Design review of a minibinder against a GIY-YIG domain-containing protein

The site on this GIY-YIG domain-containing protein is largely polar: a lysine-rich stretch of helix, dotted with serines, that runs into a short loop. Each lysine carries a positive charge at the end of a hydrocarbon stem, so a binder has to accommodate both while competing with water for the surrounding polar groups.

The target sequence is: MTYYVYILQCKDRSLYTGSTNDYKRRFLEHTEGEGAKYTRAKGAQKIVHVEEFATRNEALKRESKIKSLTRKKKLLVIKNAKSI

The starting design, a helical minibinder of 85 residues, is: QLISRREVDAAQNELDQMRQQLLDPALSTAELFRILRRAGDVVSGLQDYLEGYPDVSPEEQAAGEQVIEDLQAVIDELDRRIDAQ

Backbone model:
Amino acid sequence: MTYYVYILQCKDRSLYTGSTNDYKRRFLEHTEGEGAKYTRAKGAQKIVHVEEFATRNEALKRESKIKSLTRKKKLLVIKNAKSI
Amino acid sequence: QLISRREVDAAQNELDQMRQQLLDPALSTAELFRILRRAGDVVSGLQDYLEGYPDVSPEEQAAGEQVIEDLQAVIDELDRRIDAQ
């Protein structure tokens, strides 16, 4: 089973990080107001970054690492993955 | 201002609790992951506070950034302990 870490951009351009085994379903939950309190308050707009992992534990560790980054560093993660 | 210090103080308290928990070398993998998730959430919340409020003092900004650095070190230690399980 594949696990995903994603970065979601909200309508106010704020960034939310999560992990899931089905990011398409998870994104719909966010847009329908059933996701996280953060994305309900700010309005989910689009997924801007996805990383794949073979195990749930790898995804959870990466999620926590990305959550710990400043906005500037999160934007670098998004930019570098697209370029590399 | 006391209101502006609450967020940094709360994050420091969370950091202190995590450091105390990590003194126990027998924490289960599940416990380590719960702490790891909490640490990520605390860092994210503190960063939102520091970036979202224009009247955070330079002293509070510096204190909050130090807590963030310390939580990042806790996350790195949790990663190592989880890998050692």
């Amino acid at each position: 089973m594949t696990y995903y870490v994603y970065i979601l951009q909200c309508k106010d351009r704020s960034l939310y990080t999560g992990s899931t085994n089905d990011y398409k379903r998870r994104f719909l939950e966010h847009t329908e107001g059933e996701g996280a309190k953060y994305t309900r308050a700010k309005g989910a707009q689009k997924i801007v970054h996805v990383e794949e992992f073979a195990t749930r534990n790898e995804a959870l560790k990466r999620e926590s690492k990305i959550k710990s980054l400043t906005r500037k560093k999160k934007l670098l993660v998004i930019k570098n993955a697209k370029s590399i | 201002q006391l209101i502006s210090r609450r967020e940094v103080d709360a994050a420091q308290n969370e950091l202190d609790q995590m450091r105390q928990q990590l003194l126990d070398p027998a924490l289960s993998t599940a416990e380590l992951f719960r702490i790891l998730r909490r640490a990520g959430d605390v860092v994210s919340g503190l960063q939102d506070y520091l970036e979202g409020y224009p009247d955070v003092s330079p002293e509070e900004q510096a204190a909050g950034e130090q807590v963030i650095e310390d939580l990042q070190a806790v996350i790195d230690e949790l990663d190592r302990r989880i890998d050692a399980q």

All structures and binding outcomes here are computed predictions, and none comes from an experiment.

The first trial puts isoleucine in place of Asp79, in the binder's third helix. The starting design has no reliable pose, so the aspartate's contacts are unknown. The variant is predicted to bind much more tightly and becomes the working design. It settles into a defined pose with Ile79 against the target's Lys61, probably because a nonpolar side chain suits the lysine's stem.

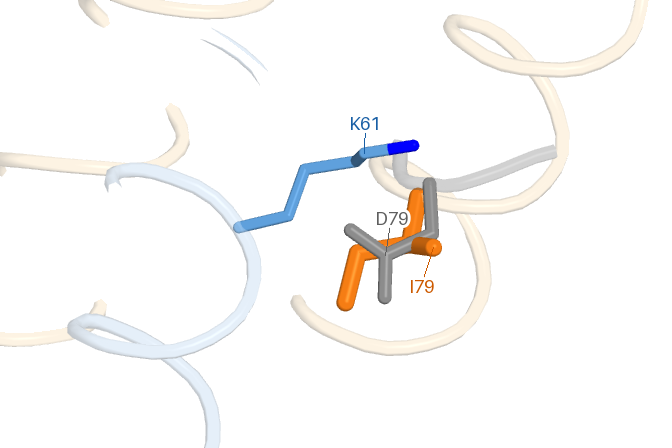
Isoleucine in place of Asp79 near target Lys61, with the old side chain gray, the new one orange and the target's residues blue. Only one of the repeated predictions is pictured each time, with dashes for its possible hydrogen bonds; the text follows the consensus of the predictions, so the two can differ.

Next comes asparagine in place of Gln47, a second-helix residue that hydrogen bonds to the backbone of target Ser68 and Leu69. This design is predicted to bind more tightly, and the mutation is carried forward. Asn47 keeps the same backbone partners, while binder Ile79 now also lies against target Lys65. The shorter amide may let the helices sit closer.

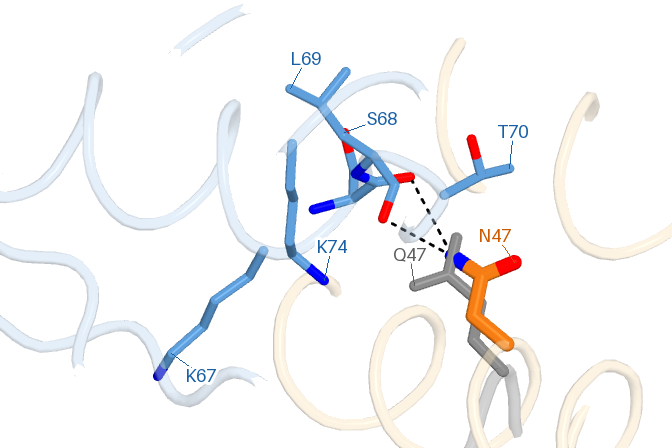
Asparagine in place of Gln47, with target Lys67, Ser68, Leu69, Thr70 and Lys74.

The third trial tests methionine in place of Ile82, which grazes target Lys61 from the third helix. The result is predicted to bind more weakly than the working design, so isoleucine stays. Met82 makes fuller contact with Lys61, and the contacts alone do not explain the loss.

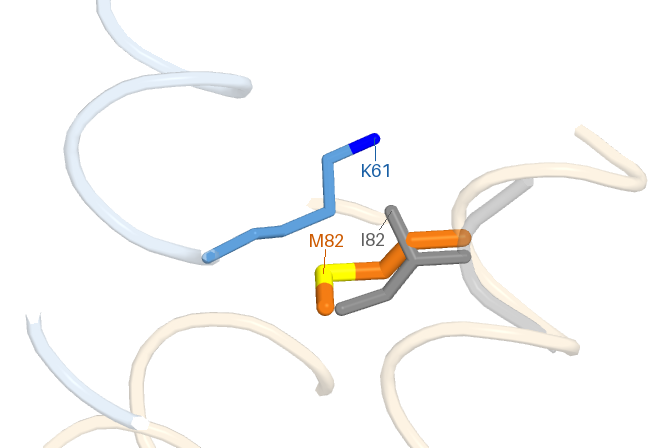
Methionine in place of Ile82, beside target Lys61.

Threonine in place of Ser44 adds a methyl group to a second-helix residue that brushes target Lys67. The variant is predicted to bind more weakly and is set aside. Thr44 touches Lys67 just as lightly, but the backbone of binder Leu36 loses its hydrogen bond to target Ser64, suggesting that the branched side chain nudges the helix.

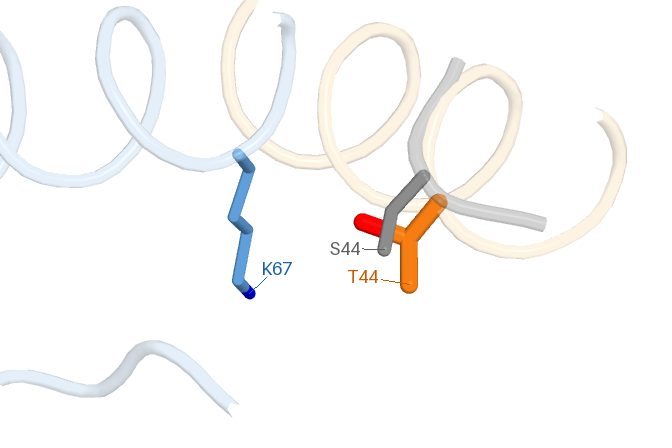
Threonine in place of Ser44, beside target Lys67.

In the third helix, leucine in place of Ile75 reshapes a side chain in light contact with target Ser64, Lys65 and Ser68. Predicted binding is about the same, and the working design keeps isoleucine. Leu75 rests more fully on Ser64 and Lys65, but binder Ile79 loses Lys65, so gain and loss may cancel.

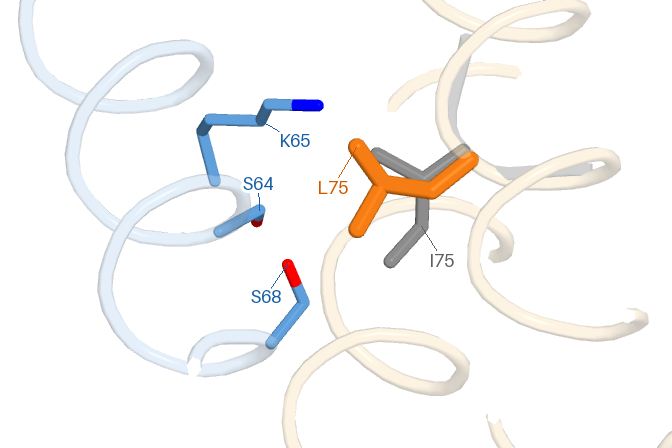
Leucine in place of Ile75, with target Ser64, Lys65 and Ser68.

The sixth trial puts tyrosine in place of Gly40, where the second helix just meets target Ser64 and Lys67. This variant is predicted to bind much more weakly and is dropped. No dependable pose remains, probably because the ring needs space that the target helix occupies.

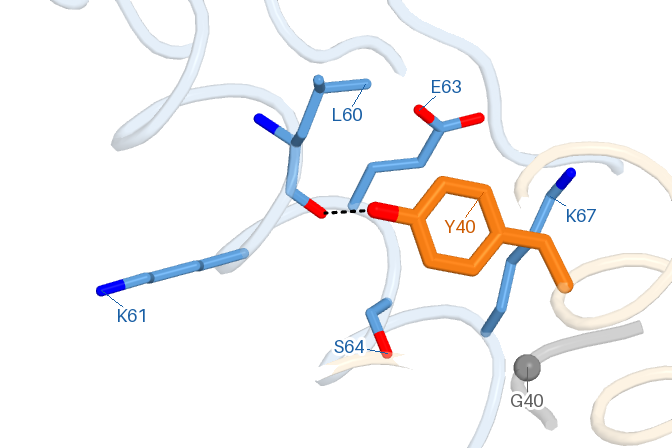
Tyrosine in place of Gly40, with target Leu60, Lys61, Glu63, Ser64 and Lys67.

One turn along, isoleucine in place of Val43 enlarges a side chain that sits against target Ser68. The design is predicted to bind more weakly, so valine remains. Ile43 still meets Ser68 and gains no new partner, which suggests that valine already fills the available space.

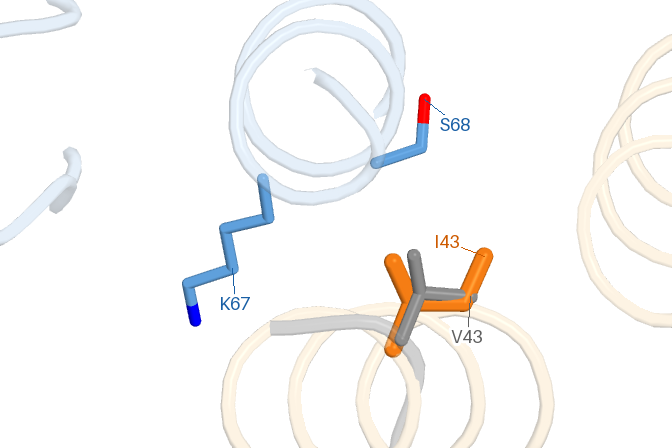
Isoleucine in place of Val43, with target Lys67 and Ser68.

Aspartate in place of Ile79 restores the starting residue at a position now resting on target Lys61 and Lys65. The variant is predicted to bind much more weakly, and Ile79 is retained. Asp79 touches Lys61, loses Lys65 and forms a salt bridge with neither. This position seems to face the lysine stems, where a carboxylate would shed water with little in return.

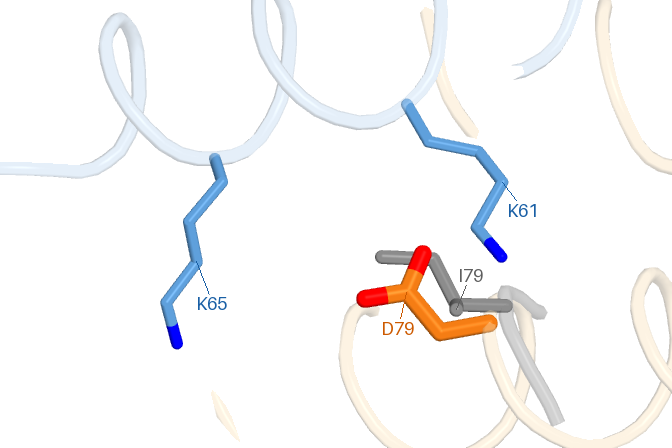
Aspartate in place of Ile79, with target Lys61 and Lys65.

The ninth trial tries tyrosine in place of Leu36. This second-helix leucine lies against target Lys61 and Ser64, and its backbone hydrogen bonds to that serine. The variant is predicted to bind more weakly and is not kept. The pose shifts, with Tyr36 contacting target Leu60 and Glu63 and hydrogen bonding to Glu63 and the Leu60 backbone. Binder Phe33 leaves target Asn57 and Lys61 for Arg56, while binder Arg37 trades the like charge of Arg56 for a salt bridge with Glu63. These new contacts apparently do not make up for the original fit.

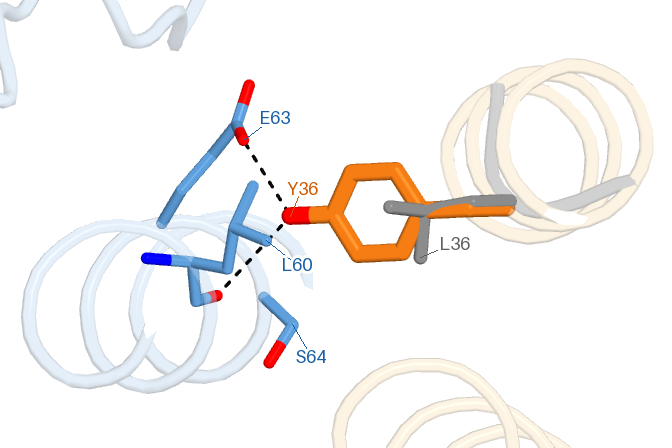
Tyrosine in place of Leu36, with the old binder laid onto the new pose beside target Leu60, Glu63 and Ser64.

Leucine in place of Glu51 changes a second-helix residue that hydrogen bonds to the backbone of target Arg71. This design is predicted to bind much more weakly, so glutamate stays. Leu51 only skims Arg71, and binder Ile79 loses target Lys65. The hydrogen bond, which a leucine side chain cannot make, probably anchors this end of the helix.

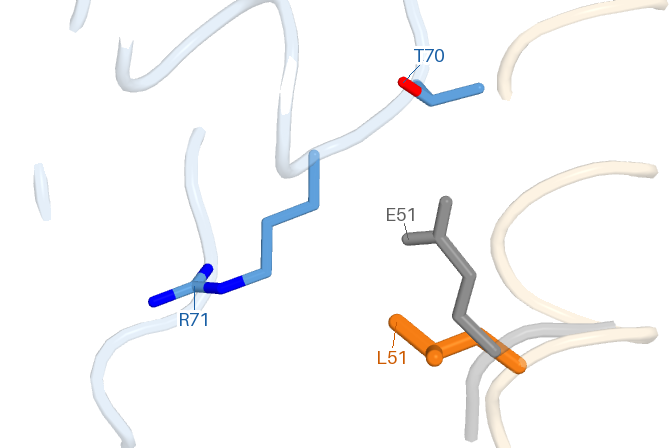
Leucine in place of Glu51, with target Thr70 and Arg71.

The next mutation is glutamine in place of Leu36, the binder leucine that meets target Lys61 and Ser64. The variant is predicted to bind much more weakly and is discarded. It has no trustworthy pose. Taken with the tyrosine result, this suggests that the position needs a nonpolar side chain of moderate size.

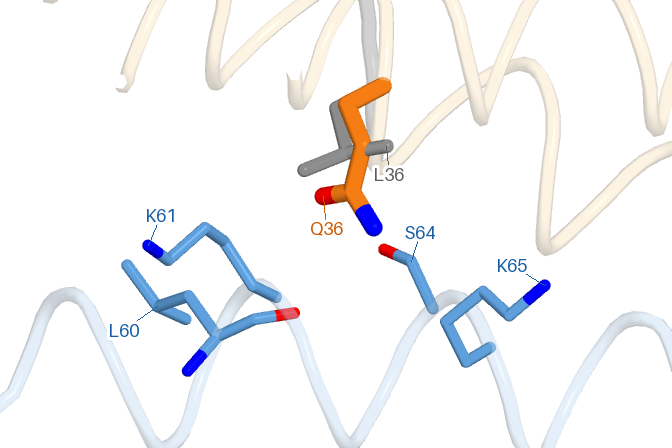
Glutamine in place of Leu36, with the variant laid onto the earlier design's pose beside target Leu60, Lys61, Ser64 and Lys65.

Methionine in place of Glu51 brings a flexible, uncharged chain to the position that bonds to the target's Arg71 backbone. The result is predicted to bind much more weakly and is not adopted. Met51 makes no lasting target contact, and binder Ile79 again loses target Lys65. Both replacements point to a need for a hydrogen bond acceptor here.

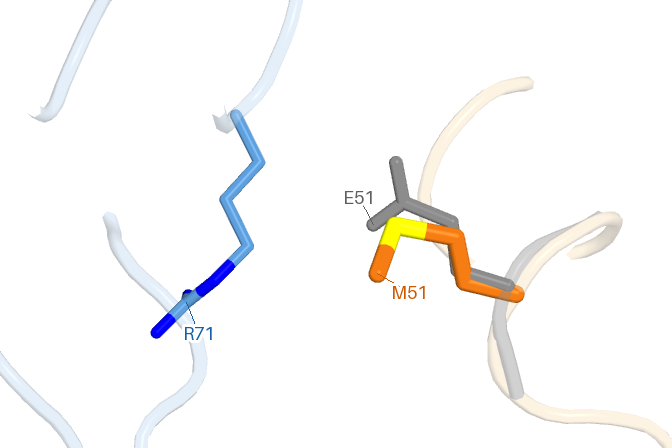
Methionine in place of Glu51, with the old binder laid onto the new pose beside target Arg71.

The thirteenth trial puts tryptophan in place of Gly40, which lightly touches target Ser64 and Lys67. This variant is predicted to bind much more weakly, and glycine is kept. As with tyrosine, the binder cannot be placed reliably, consistent with too little room for an aromatic ring.

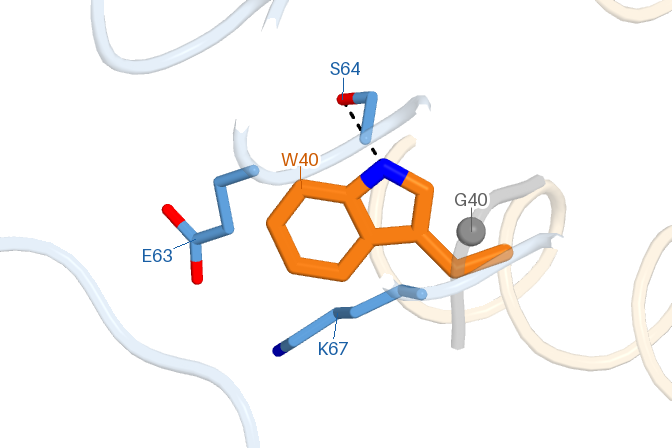
Tryptophan in place of Gly40, with target Glu63, Ser64 and Lys67.

Threonine in place of Asp83 removes a third-helix charge that forms a salt bridge with target Lys61 but also lies near the like charge of target Glu58. The design is predicted to bind much more weakly, so aspartate remains. The pose becomes uncertain, suggesting that the salt bridge outweighs any repulsion.

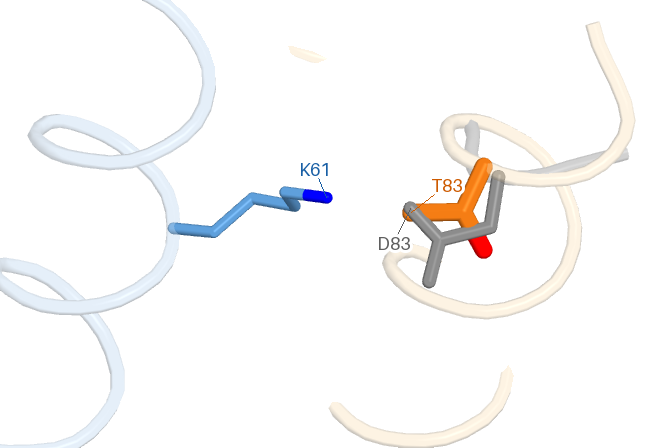
Threonine in place of Asp83, with the variant laid onto the earlier design's pose beside target Lys61.

Leucine in place of Val43 lengthens the side chain resting on target Ser68 and moves its branch outward. The variant is predicted to bind much more weakly and is set aside. Leu43 keeps Ser68, but binder Ile79 loses both target lysines and binder Asp83 moves away from target Glu58. As with isoleucine, the extra bulk seems unwelcome, and here it may prop the third helix off the target.

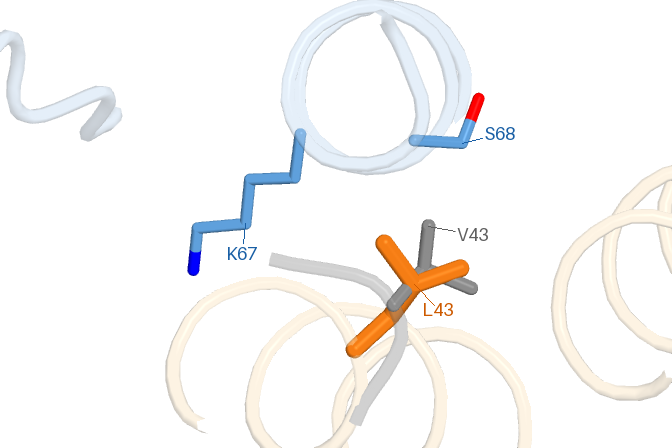
Leucine in place of Val43, with target Lys67 and Ser68.

Valine in place of Ile68 trims a residue in the binder's third helix that has no persistent contact with the target. This variant is predicted to bind more tightly and becomes the working design. Val68 has no persistent contact either, so the interface does not explain the gain, though altered packing within the binder might.

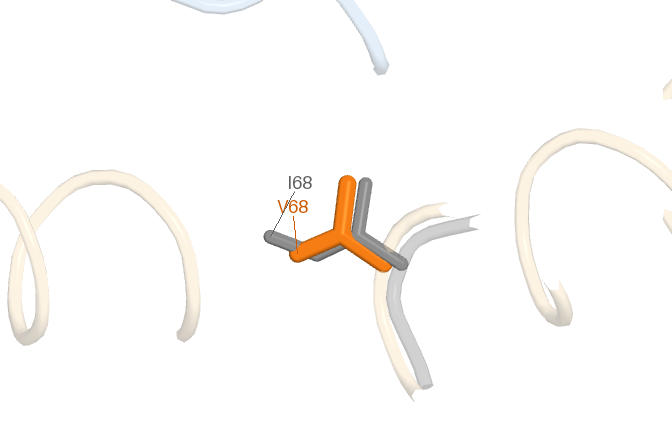
Valine in place of Ile68, with no target residue close enough to be drawn.

Serine in place of Phe33 removes a second-helix ring that lies across target Asn57, Leu60 and Lys61. The result is predicted to bind more weakly than the working design, and phenylalanine stays. Ser33 only grazes Asn57 and Leu60. Binder Leu36 and Arg37 pick up contact with Leu60, and Arg37 forms a salt bridge with target Glu63, but these apparently cannot replace the ring's broad surface.

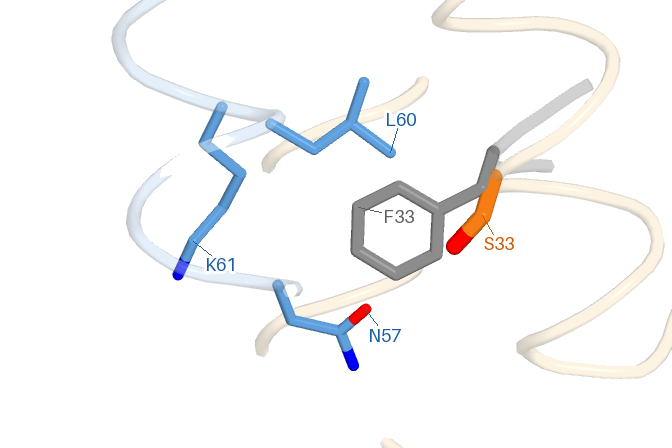
Serine in place of Phe33, with target Asn57, Leu60 and Lys61.

The best design overall carries isoleucine in place of Asp79, asparagine in place of Gln47 and valine in place of Ile68, and is predicted to bind much more tightly than the start.

Its sequence is: QLISRREVDAAQNELDQMRQQLLDPALSTAELFRILRRAGDVVSGLNDYLEGYPDVSPEEQAAGEQVVEDLQAVIDELIRRIDAQ

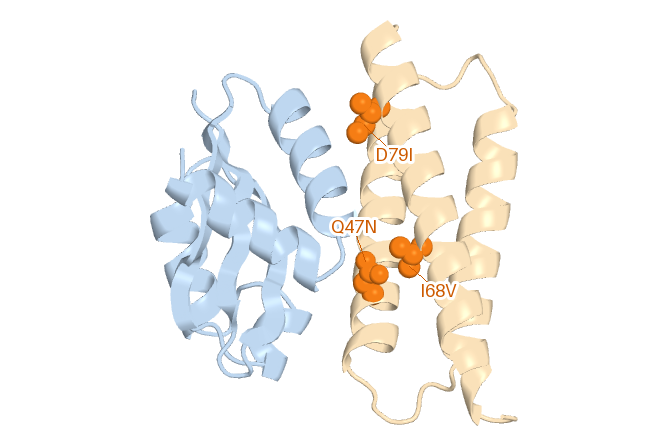
The whole final complex, with the target pale blue, the binder pale orange and the side chains that differ from the start as orange spheres.

Against this target, the predictions favor nonpolar side chains along the target helix, held in position by polar contacts. On the binder, that means a broad ring at Phe33, a medium aliphatic chain at Leu36, and Ile79 across target Lys61 and Lys65. Where the helices come close, the small binder residues Gly40, Val43 and Ser44 are preferred to every larger replacement tried. Away from the interface, Val68 is favored for reasons that remain unclear.

The favored polar anchors are a short amide at Asn47 for the backbone of target Ser68 and Leu69, an acceptor at Glu51 for the backbone of target Arg71, and a negative charge at Asp83 for target Lys61. The final model also pairs binder Asp41 and Asp76 with target Lys67 and Lys65, and hydrogen bonds binder Asp48 and Gln72 to target Tyr38 and the Ser68 backbone, respectively, though no trial tests these. The predictions argue against aromatic rings at binder position 40, added bulk at 43, glutamine or tyrosine at 36, nonpolar chains at 51, methionine at 82, loss of the charge at 83, and aspartate at 79, despite the lysines beside it.